Client: My target is an ImmA/IrrE family metallo-endopeptidase from Sporolactobacillus: MSSRIDQIVAAHIKRFKTNDPFKIAAANNIMVKFWTFSNNEVFGIYRYERRNRFVFINRNLPISQQIFTCGHEVFHALYHTRMNTLFLSKNTLYPVGRFEREASEYSTKLLLYGISKNSDMTKESVCKEYGIPYEMQQYM

The starting design is a nanobody: EVQLVESGGGQVETGGSLRLSCQASGSTSSIFYMAWFRQRPGKEREFVATILSSVPQTTYGSSVKGRFTISRDNAKSTVYLQMNSLKPEDTAVYYCYARPRGGRSWGQGTQVTVSS

The predicted pose of the binder on its target:
């Protein structure tokens, strides 16, 4: 059964011919910048200013987490355009809200699109390899 | 699949420089990032540097930051590692690594030897 996010991911793959979130950002004139945050718990920020969509990614993240964060923030740029958001490394005991879940679900499904499941790989090990937050296993 | 061919290793004196190259072939448009790792004698393989394929973002290991520079030439599908101010501790087999969609690829390794 396809979810709304599944349908969006499939459409983006077809339209942009890639699952690389940096290429999707470029195709949509989304400005991606790498930044040093004073709080290492910050993965990234999305800002909409003066008709421009900015994605800021914490340059201190492992490269796989930088890629994941890009996909997360690109979803905000495309589907939550007028919102300013903050993406943190760890969720509290409470949900961070629908918008953040949608953005992380998108990035998860985008990065894993078309990947054959390997019977030897756990969901946890796939998440580590692809920089995917642990709680996103439920969408795999 | 992606195949990686390294070159540029050799012997150099302390304080010298070397430039490693890694040329990728095959499904290169699917590569998310490329990286260099090294394995020093008696040690486990360790991260050296990485570069994203589609934006000019790089990350370095702490022991090489400021001395090594990773770069790429997308037209040649090639990644370079410029190694300056070399020390005997940099002696290792250097491996190219690529992360394509759905997999990973390693090069064969190239030996770098830094003499005192």
């Amino acid at each position: 059964m396809s979810s709304r996010i599944d349908q969006i991911v499939a459409a983006h793959i077809k339209r942009f011919k890639t699952n690389d979130p940096f290429k999707i950002a470029a195709a949509n004139n989304i400005m991606v910048k790498f930044w040093t945050f004073s709080n290492n718990e910050v993965f990234g920020i999305y800002r909409y200013e003066r008709r421009n969509r900015f994605v800021f990614i914490n340059r201190n993240l492992p490269i796989s987490q930088q890629i994941f964060t890009c996909g997360h923030e690109v979803f905000h740029a495309l589907y939550h355009t007028r919102m300013n958001t903050l993406f943190l490394s760890k969720n509290t005991l409470y949900p961070v809200g629908r918008f953040e879940r949608e953005a992380s679900e998108y990035s998860t499904k985008l990065l894993l699109y078309g990947i054959s499941k390997n019977s030897d790989m756990t969901k946890e090990s796939v998440c580590k390899e692809y920089g995917i937050p642990y709680e996103m296993q439920q969408y795999m | 699949e992606v195949q990686l061919v390294e070159s540029g290793g050799g012997q150099v004196e302390t304080g010298g420089s070397l430039r490693l190259s890694c040329q990728a072939s095959g499904s290169t448009s699917s590569i998310f990032y490329m990286a260099w790792f090294r394995q020093r004698p008696g040690k486990e393989r360790e991260f050296v540097a990485t570069i994203l394929s589609s934006v000019p973002q790089t990350t370095y290991g702490s022991s090489v930051k400021g001395r090594f520079t990773i770069s790429r030439d997308n037209a040649k599908s090639t990644v370079y590692l410029q190694m300056n101010s070399l020390k005997p501790e940099d002696t290792a087999v250097y491996y190219c690594y690529a992360r394509p969609r759905g997999g990973r690829s390693w090069g064969q390794g190239t030996q770098v030897t830094v003499s005192s």

How does it sit?

Consultant: The structures and binding outcomes here all come from computation, and none is measured. Numbering runs sequentially along each chain, with no antibody scheme.

The binder's Tyr33, Thr50, Leu52, Val55 and Gln57 cover a hydrophobic patch formed by target Phe22, Phe34, Ile63 and Ile67. Beside it, binder Phe32 rests against target Asn19, Asp20 and Leu111, while binder Ser54 hydrogen-bonds to Asp20. In CDR3, Arg99 and Arg101 hydrogen-bond to the backbones of target Glu129 and Tyr113 respectively, and Arg104 forms a salt bridge with Glu129.

Client: The first trial swaps the binder's phenylalanine 32 to tryptophan, serine 54 to threonine and glycine 103 to serine. Better, worse or a tie?

Consultant: Worse, by prediction. The larger ring at 32 reaches target Tyr130 but leaves Asp20. Thr54 keeps the bond to target Asp20, and Ser103 has no lasting contact. Binder Arg99 also shifts its hydrogen bond from the target's Glu129 backbone to Tyr130. No single swap can be blamed, and the start remains the working design.

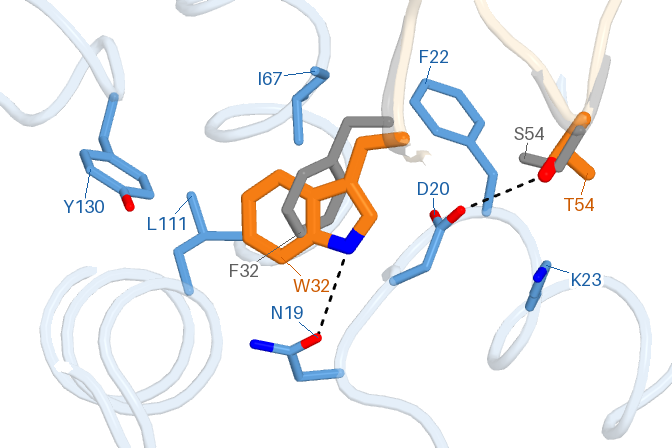
Phenylalanine 32 to tryptophan and serine 54 to threonine, with old side chains gray, new ones orange, and target residues including Asn19, Asp20 and Tyr130 blue. Dashes in these pictures mark polar contacts in a single prediction; the discussion ignores those that don't recur across predictions.

Client: What does leucine 52 to phenylalanine, in CDR2, do to target engagement?

Consultant: It is predicted to weaken it. Leucine nestles among target Phe22, Ile63 and Ile67. The ring keeps those neighbors and adds Phe34, so lost contact isn't the explanation. A flat, rigid side chain may simply fit less well.

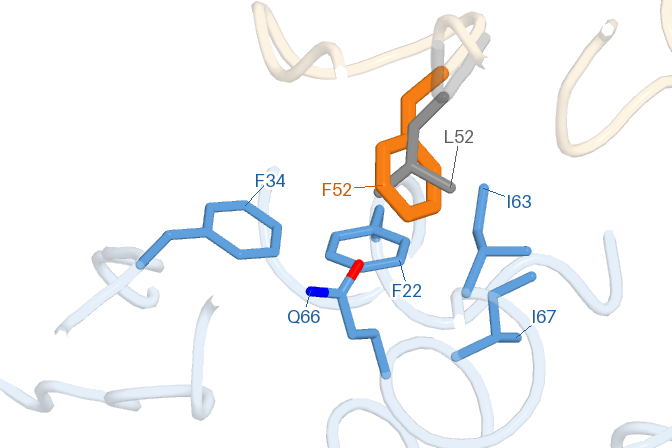
Leucine 52 to phenylalanine, among target Phe22, Phe34, Ile63 and Ile67.

Client: Is leucine 52 to valine bad news for binding?

Consultant: Yes, predicted binding suffers, and the nanobody can't be placed reliably. Valine may be too short to span target Phe22, Ile63 and Ile67. With both larger and smaller replacements losing, this spot appears to select for shape as well as greasiness.

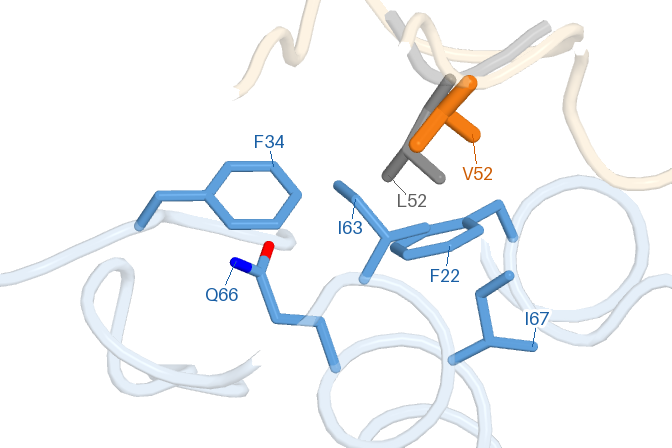
Leucine 52 to valine, with target Phe22, Ile63 and Ile67.

Client: How would you tag serine 29 to glycine, threonine 50 to asparagine and arginine 104 to glutamine together?

Consultant: Worse, as modelled. Position 29 still grazes target Lys23, and 50 still meets target Ile63. Neutral Gln104 loses the salt bridge to target Glu129, a plausible cost, though this trial doesn't isolate it.

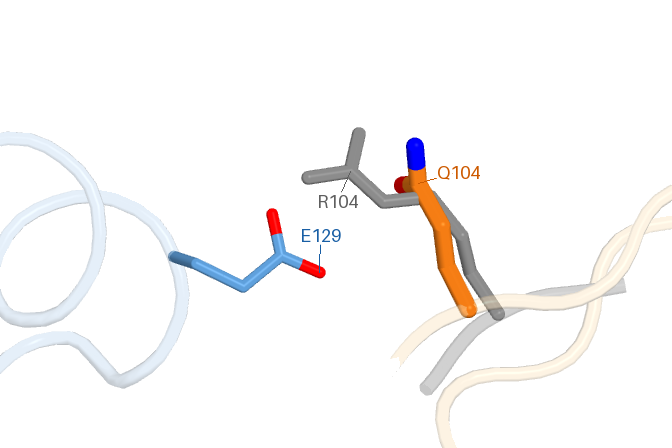
Arginine 104 to glutamine, beside target Glu129.

Client: What do you expect for engagement from threonine 50 to phenylalanine?

Consultant: I expect it to be far weaker. The small threonine in CDR2 lies against target Ile63, and with phenylalanine no dependable binding arrangement emerges. My inference is that the ring lacks room.

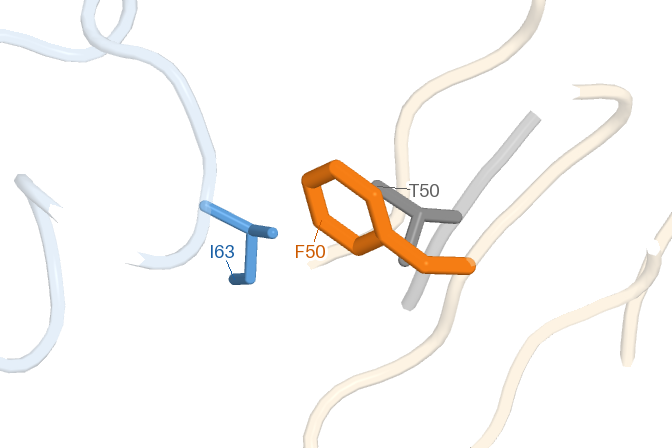
Threonine 50 to phenylalanine, beside target Ile63.

Client: Frankly, does serine 54 to aspartate hurt?

Consultant: Yes, predicted binding suffers badly, and the binder's placement becomes uncertain. Serine's hydroxyl hydrogen-bonds to target Asp20. Aspartate normally can't donate that bond and would set negative charge beside negative charge, which the target's nearby Lys23 apparently can't offset.

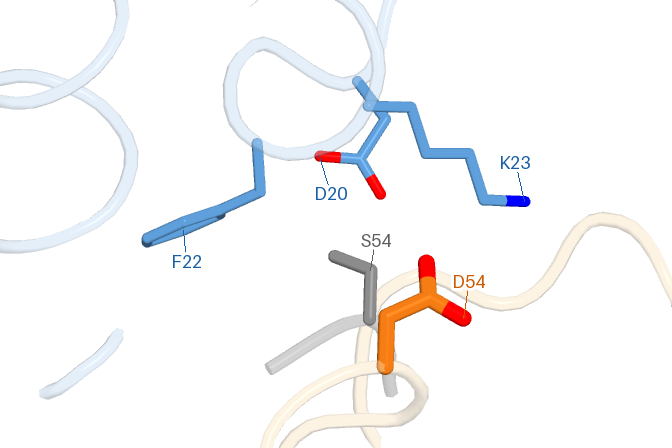
Serine 54 to aspartate, with target Asp20, Phe22 and Lys23.

Client: Valine 55 to tyrosine: better, worse or a tie?

Consultant: A predicted tie. Tyrosine keeps this CDR2 position's contacts with target Phe22 and Phe34, and reaches target Val32, hydrogen-bonding to its backbone. Meanwhile binder Arg99 loses its bond to the target's Glu129 backbone. Gain and loss may cancel, and valine stays.

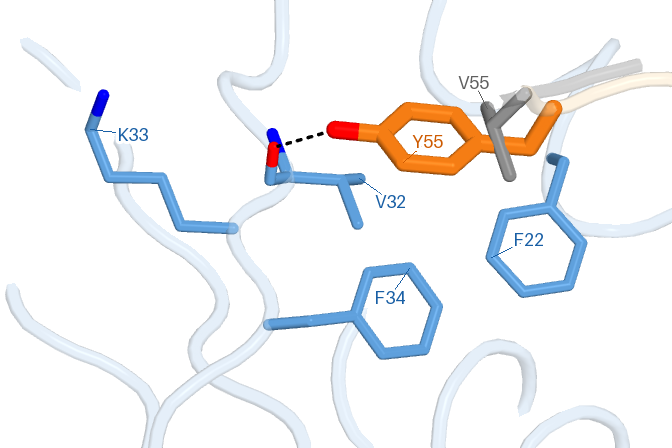
Valine 55 to tyrosine, with target Phe22, Val32 and Phe34.

Client: Predict engagement for serine 54 to glutamate, valine 55 to glutamate and arginine 104 to lysine.

Consultant: Far weaker is the prediction, with no trustworthy complex to inspect. Glu54 could repel target Asp20, and Glu55 would put a charge where valine meets target Phe22 and Phe34. Lys104 at least stays positive, but the effects can't be separated.

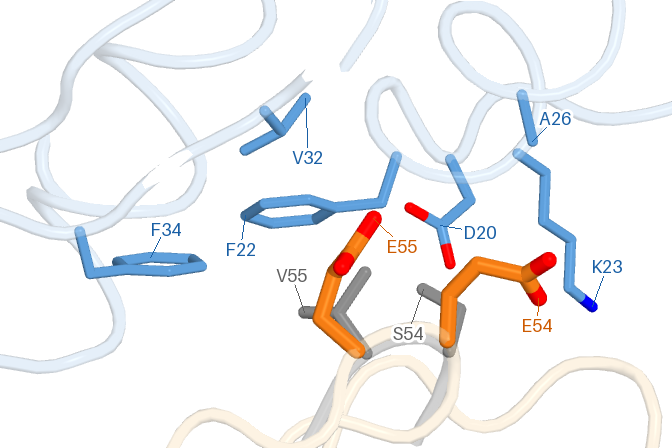
Serine 54 to glutamate and valine 55 to glutamate, with target Asp20, Phe22, Lys23 and Phe34.

Client: Is phenylalanine 32 to leucine, in CDR1, bad news?

Consultant: No, good news: predicted binding rises, and Leu32 enters the working design. It keeps contact with target Asp20 while giving up Asn19 and Leu111, so the contacts don't explain the gain. Perhaps a smaller hydrophobic side chain settles more easily here.

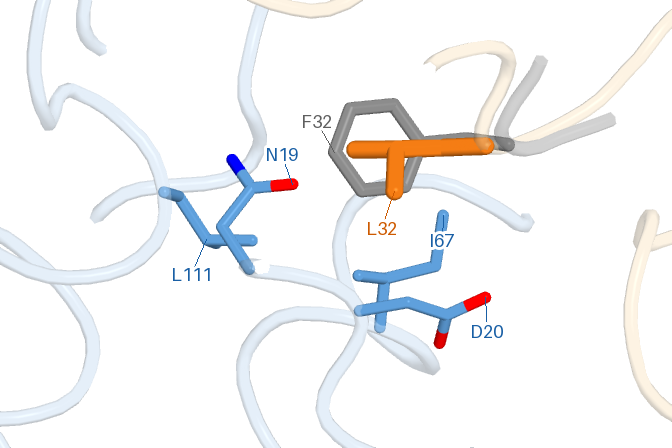
Phenylalanine 32 to leucine, with target Asn19, Asp20, Ile67 and Leu111.

Client: Against that working design, which tag does glutamine 57 to tyrosine get?

Consultant: Worse, in the predictions. Here Gln57 already touches target Phe34 and hydrogen-bonds to target Gln66. Tyrosine does both and adds target Ile63, but binder Val55 loses touch with Phe34. The ring may gain its place at its CDR2 neighbor's expense.

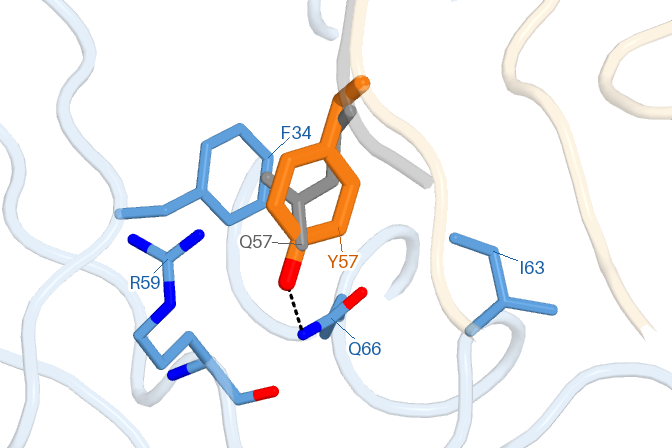
Glutamine 57 to tyrosine, with target Phe34, Ile63 and Gln66.

Client: What follows for engagement from leucine 32 to phenylalanine, arginine 101 to leucine and arginine 104 to serine?

Consultant: It is expected to weaken. Phe32 touches more of the target again, Leu101 meets target Asn19 as arginine does, and Ser104 forfeits the salt bridge to target Glu129. Undoing the helpful swap at 32 and removing that charge pair are both plausible causes.

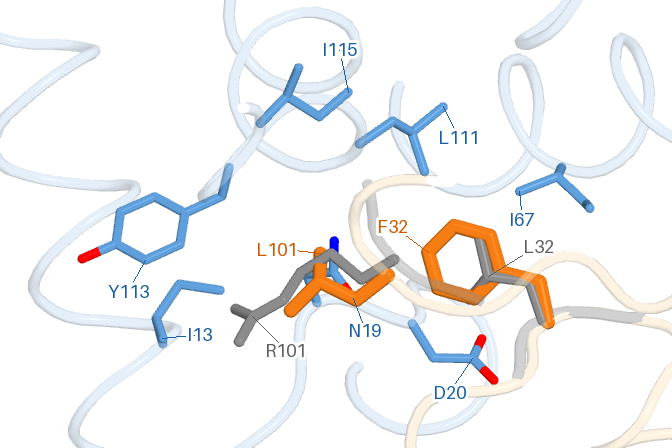
Leucine 32 to phenylalanine and arginine 101 to leucine, with target Asn19, Asp20, Leu111 and Tyr113.

Client: Straight answer: is proline 100 to phenylalanine bad for binding?

Consultant: No, predicted binding rises sharply, and Phe100 joins the working design. Neither residue holds a consistent contact with the target, so direct packing doesn't account for it. Proline restricts the backbone, and replacing it may let CDR3 take a more suitable shape.

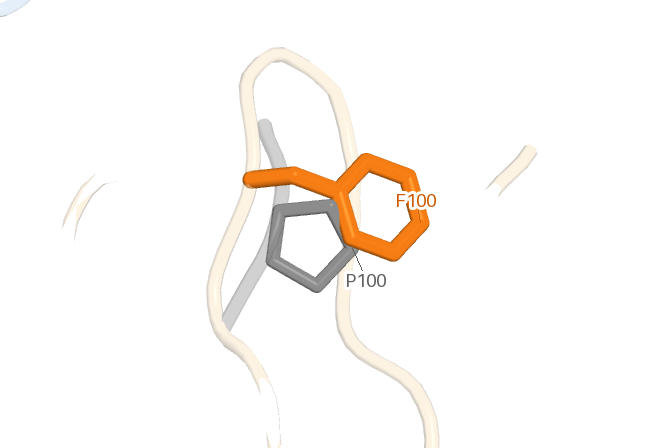
Proline 100 to phenylalanine, with no target residue near enough to draw.

Client: Tag the trial combining tyrosine 33 to arginine, glutamine 57 to tyrosine and arginine 101 to leucine.

Consultant: Better, as computed, and all three are carried forward. Arg33 leaves target Ile63, stays against Ile67 and hydrogen-bonds to Ser64. Tyr57 picks up target Ile63, and Leu101 extends from target Asn19 to the more hydrophobic Ile13 and Tyr113. Binder Leu32 gains target Asn19 and Ile67, although Val55 loses target Phe34 and Arg99 its bond to target Glu129.

Tyr57 alone loses in the earlier trial, so it may work differently once position 33 vacates Ile63, or the other swaps may outweigh it.

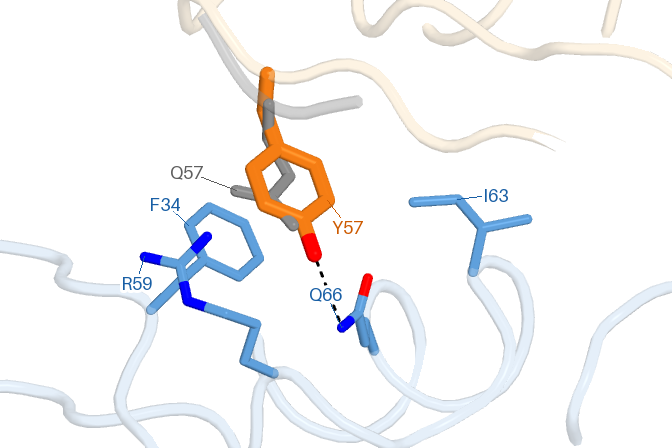
Glutamine 57 to tyrosine, with target Phe34, Arg59, Ile63 and Gln66.

Client: How should engagement respond to leucine 101 to tryptophan?

Consultant: Modelled engagement weakens. Tryptophan keeps leucine's partners and adds target Lys17 and Thr18, but the backbone hydrogen bond between binder Gly102 and target Tyr113 disappears. Binder Leu32 and Arg33 also lose some packing. The bulky ring may push CDR3 out of position.

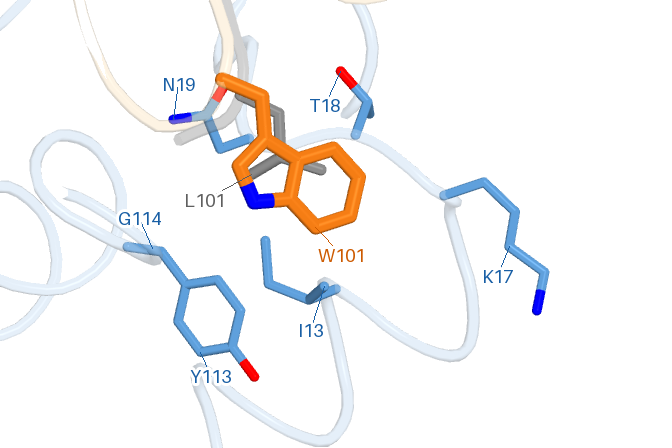
Leucine 101 to tryptophan, with target Ile13, Lys17, Thr18, Asn19 and Tyr113.

Client: Do leucine 32 to asparagine, threonine 50 to isoleucine and arginine 104 to isoleucine spell trouble?

Consultant: Yes, predicted binding falls steeply. Asn32 hydrogen-bonds to target Asn19 but leaves Ile67. Ile50 still meets target Ile63, and Ile104 lies against target Glu129 and Tyr130 with no salt bridge. Despite new contacts elsewhere, binder Leu52 comes away from target Ile63 and Ile67, and Arg33 loses its bond to target Ser64. Together the swaps seem to unseat the hydrophobic core.

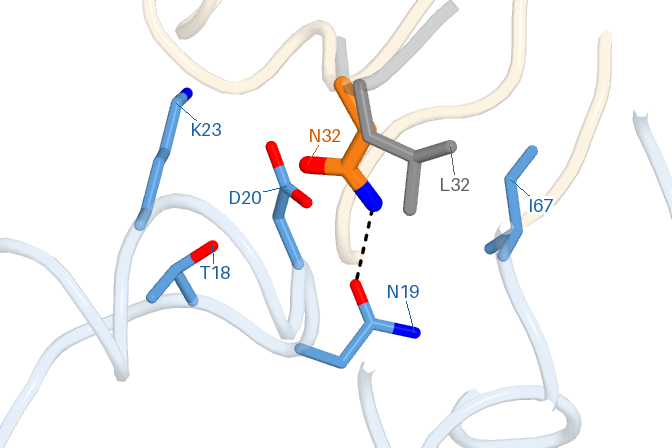
Leucine 32 to asparagine, with target Asn19, Asp20 and Ile67.

Client: Better, worse or a tie for phenylalanine 100 to tyrosine?

Consultant: A computed tie, so phenylalanine stays. Either ring only brushes target Asn19, and the added hydroxyl appears to have little to do.

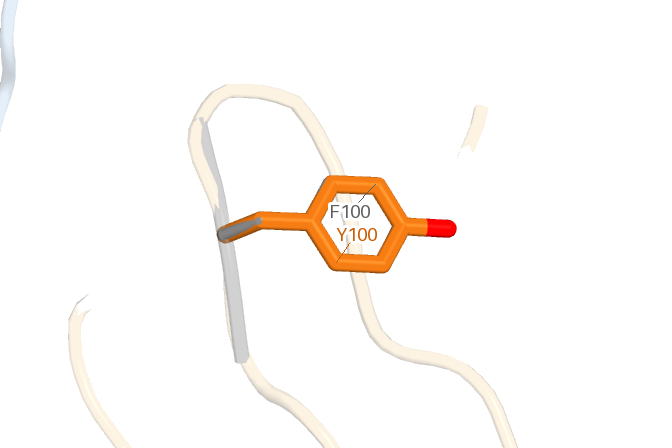
Phenylalanine 100 to tyrosine, with no target residue within drawing range.

Client: What is your forecast for serine 54 to asparagine?

Consultant: Predicted engagement is about the same, and serine stays. Asparagine preserves the hydrogen bond to target Asp20 and the contact with Lys23, though binder Leu32 slips off target Ile67. Aspartate is similar in size yet fares far worse in its earlier trial, which suggests that charge and hydrogen-bond donation matter here.

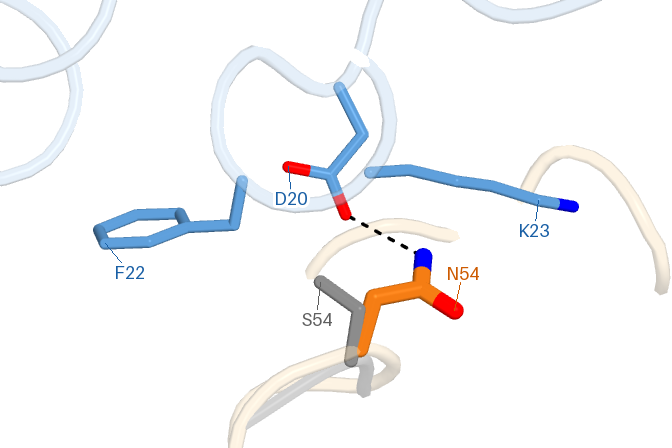
Serine 54 to asparagine, with target Asp20, Phe22 and Lys23.

Client: Is it bad news to combine serine 29 to tyrosine, serine 54 to asparagine and tyrosine 57 to histidine?

Consultant: Yes, predicted binding suffers greatly, and no convincing placement remains. Asn54 is tolerated alone, so suspicion falls on the other swaps or the combination. Tyr29 adds bulk where serine just skims target Lys23, and His57 may cover target Phe34, Ile63 and Gln66 less well.

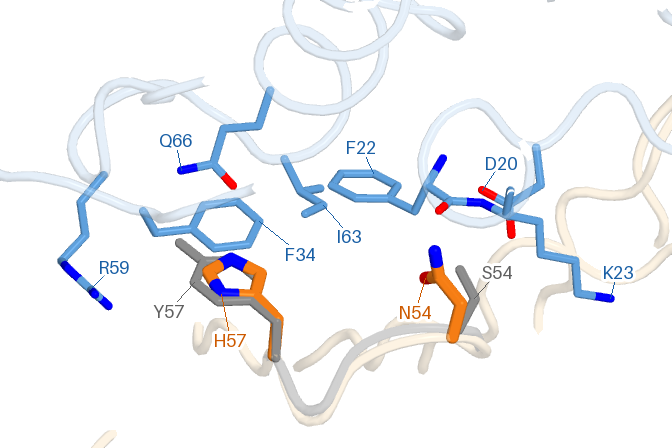
Tyrosine 57 to histidine and serine 54 to asparagine, laid onto the working design's pose, with target Asp20, Phe34, Ile63 and Gln66.

Client: Which design comes out best overall?

Consultant: The one carrying phenylalanine 32 to leucine, tyrosine 33 to arginine, glutamine 57 to tyrosine, proline 100 to phenylalanine and arginine 101 to leucine. It is predicted to bind far better than the start, with a confidently modelled interface. Its sequence is: EVQLVESGGGQVETGGSLRLSCQASGSTSSILRMAWFRQRPGKEREFVATILSSVPYTTYGSSVKGRFTISRDNAKSTVYLQMNSLKPEDTAVYYCYARFLGGRSWGQGTQVTVSS

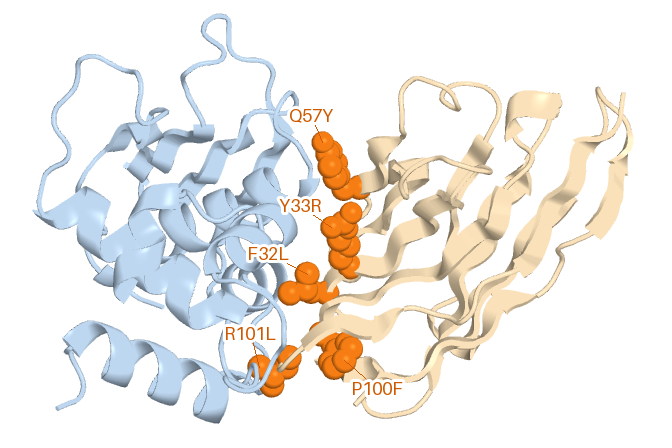
The whole final complex, with the target pale blue, the binder pale orange and the side chains that differ from the start as orange spheres.

Client: So what does this target want from a binder?

Consultant: The predictions favor closely fitted cover for target Phe22, Phe34, Ile63 and Ile67. On the binder, that means leucine at 52, a small residue such as threonine at 50, and valine or tyrosine at 55. They prefer leucine to phenylalanine at 32, and an aromatic residue to proline at 100, possibly for loop shape. Arg33, Tyr57 and Leu101 are supported only as a set.

Around that core, they favor a neutral hydrogen-bond donor at 54, serine or asparagine, facing target Asp20. Binder Arg104's salt bridge to target Glu129 and Gly102's backbone bond to target Tyr113 look worth keeping, though neither is tested in isolation.

They argue against negative charge at 54, phenylalanine at 50 or 52, valine at 52 and tryptophan at 101. Extra bulk often touches more of this target without improving predicted binding.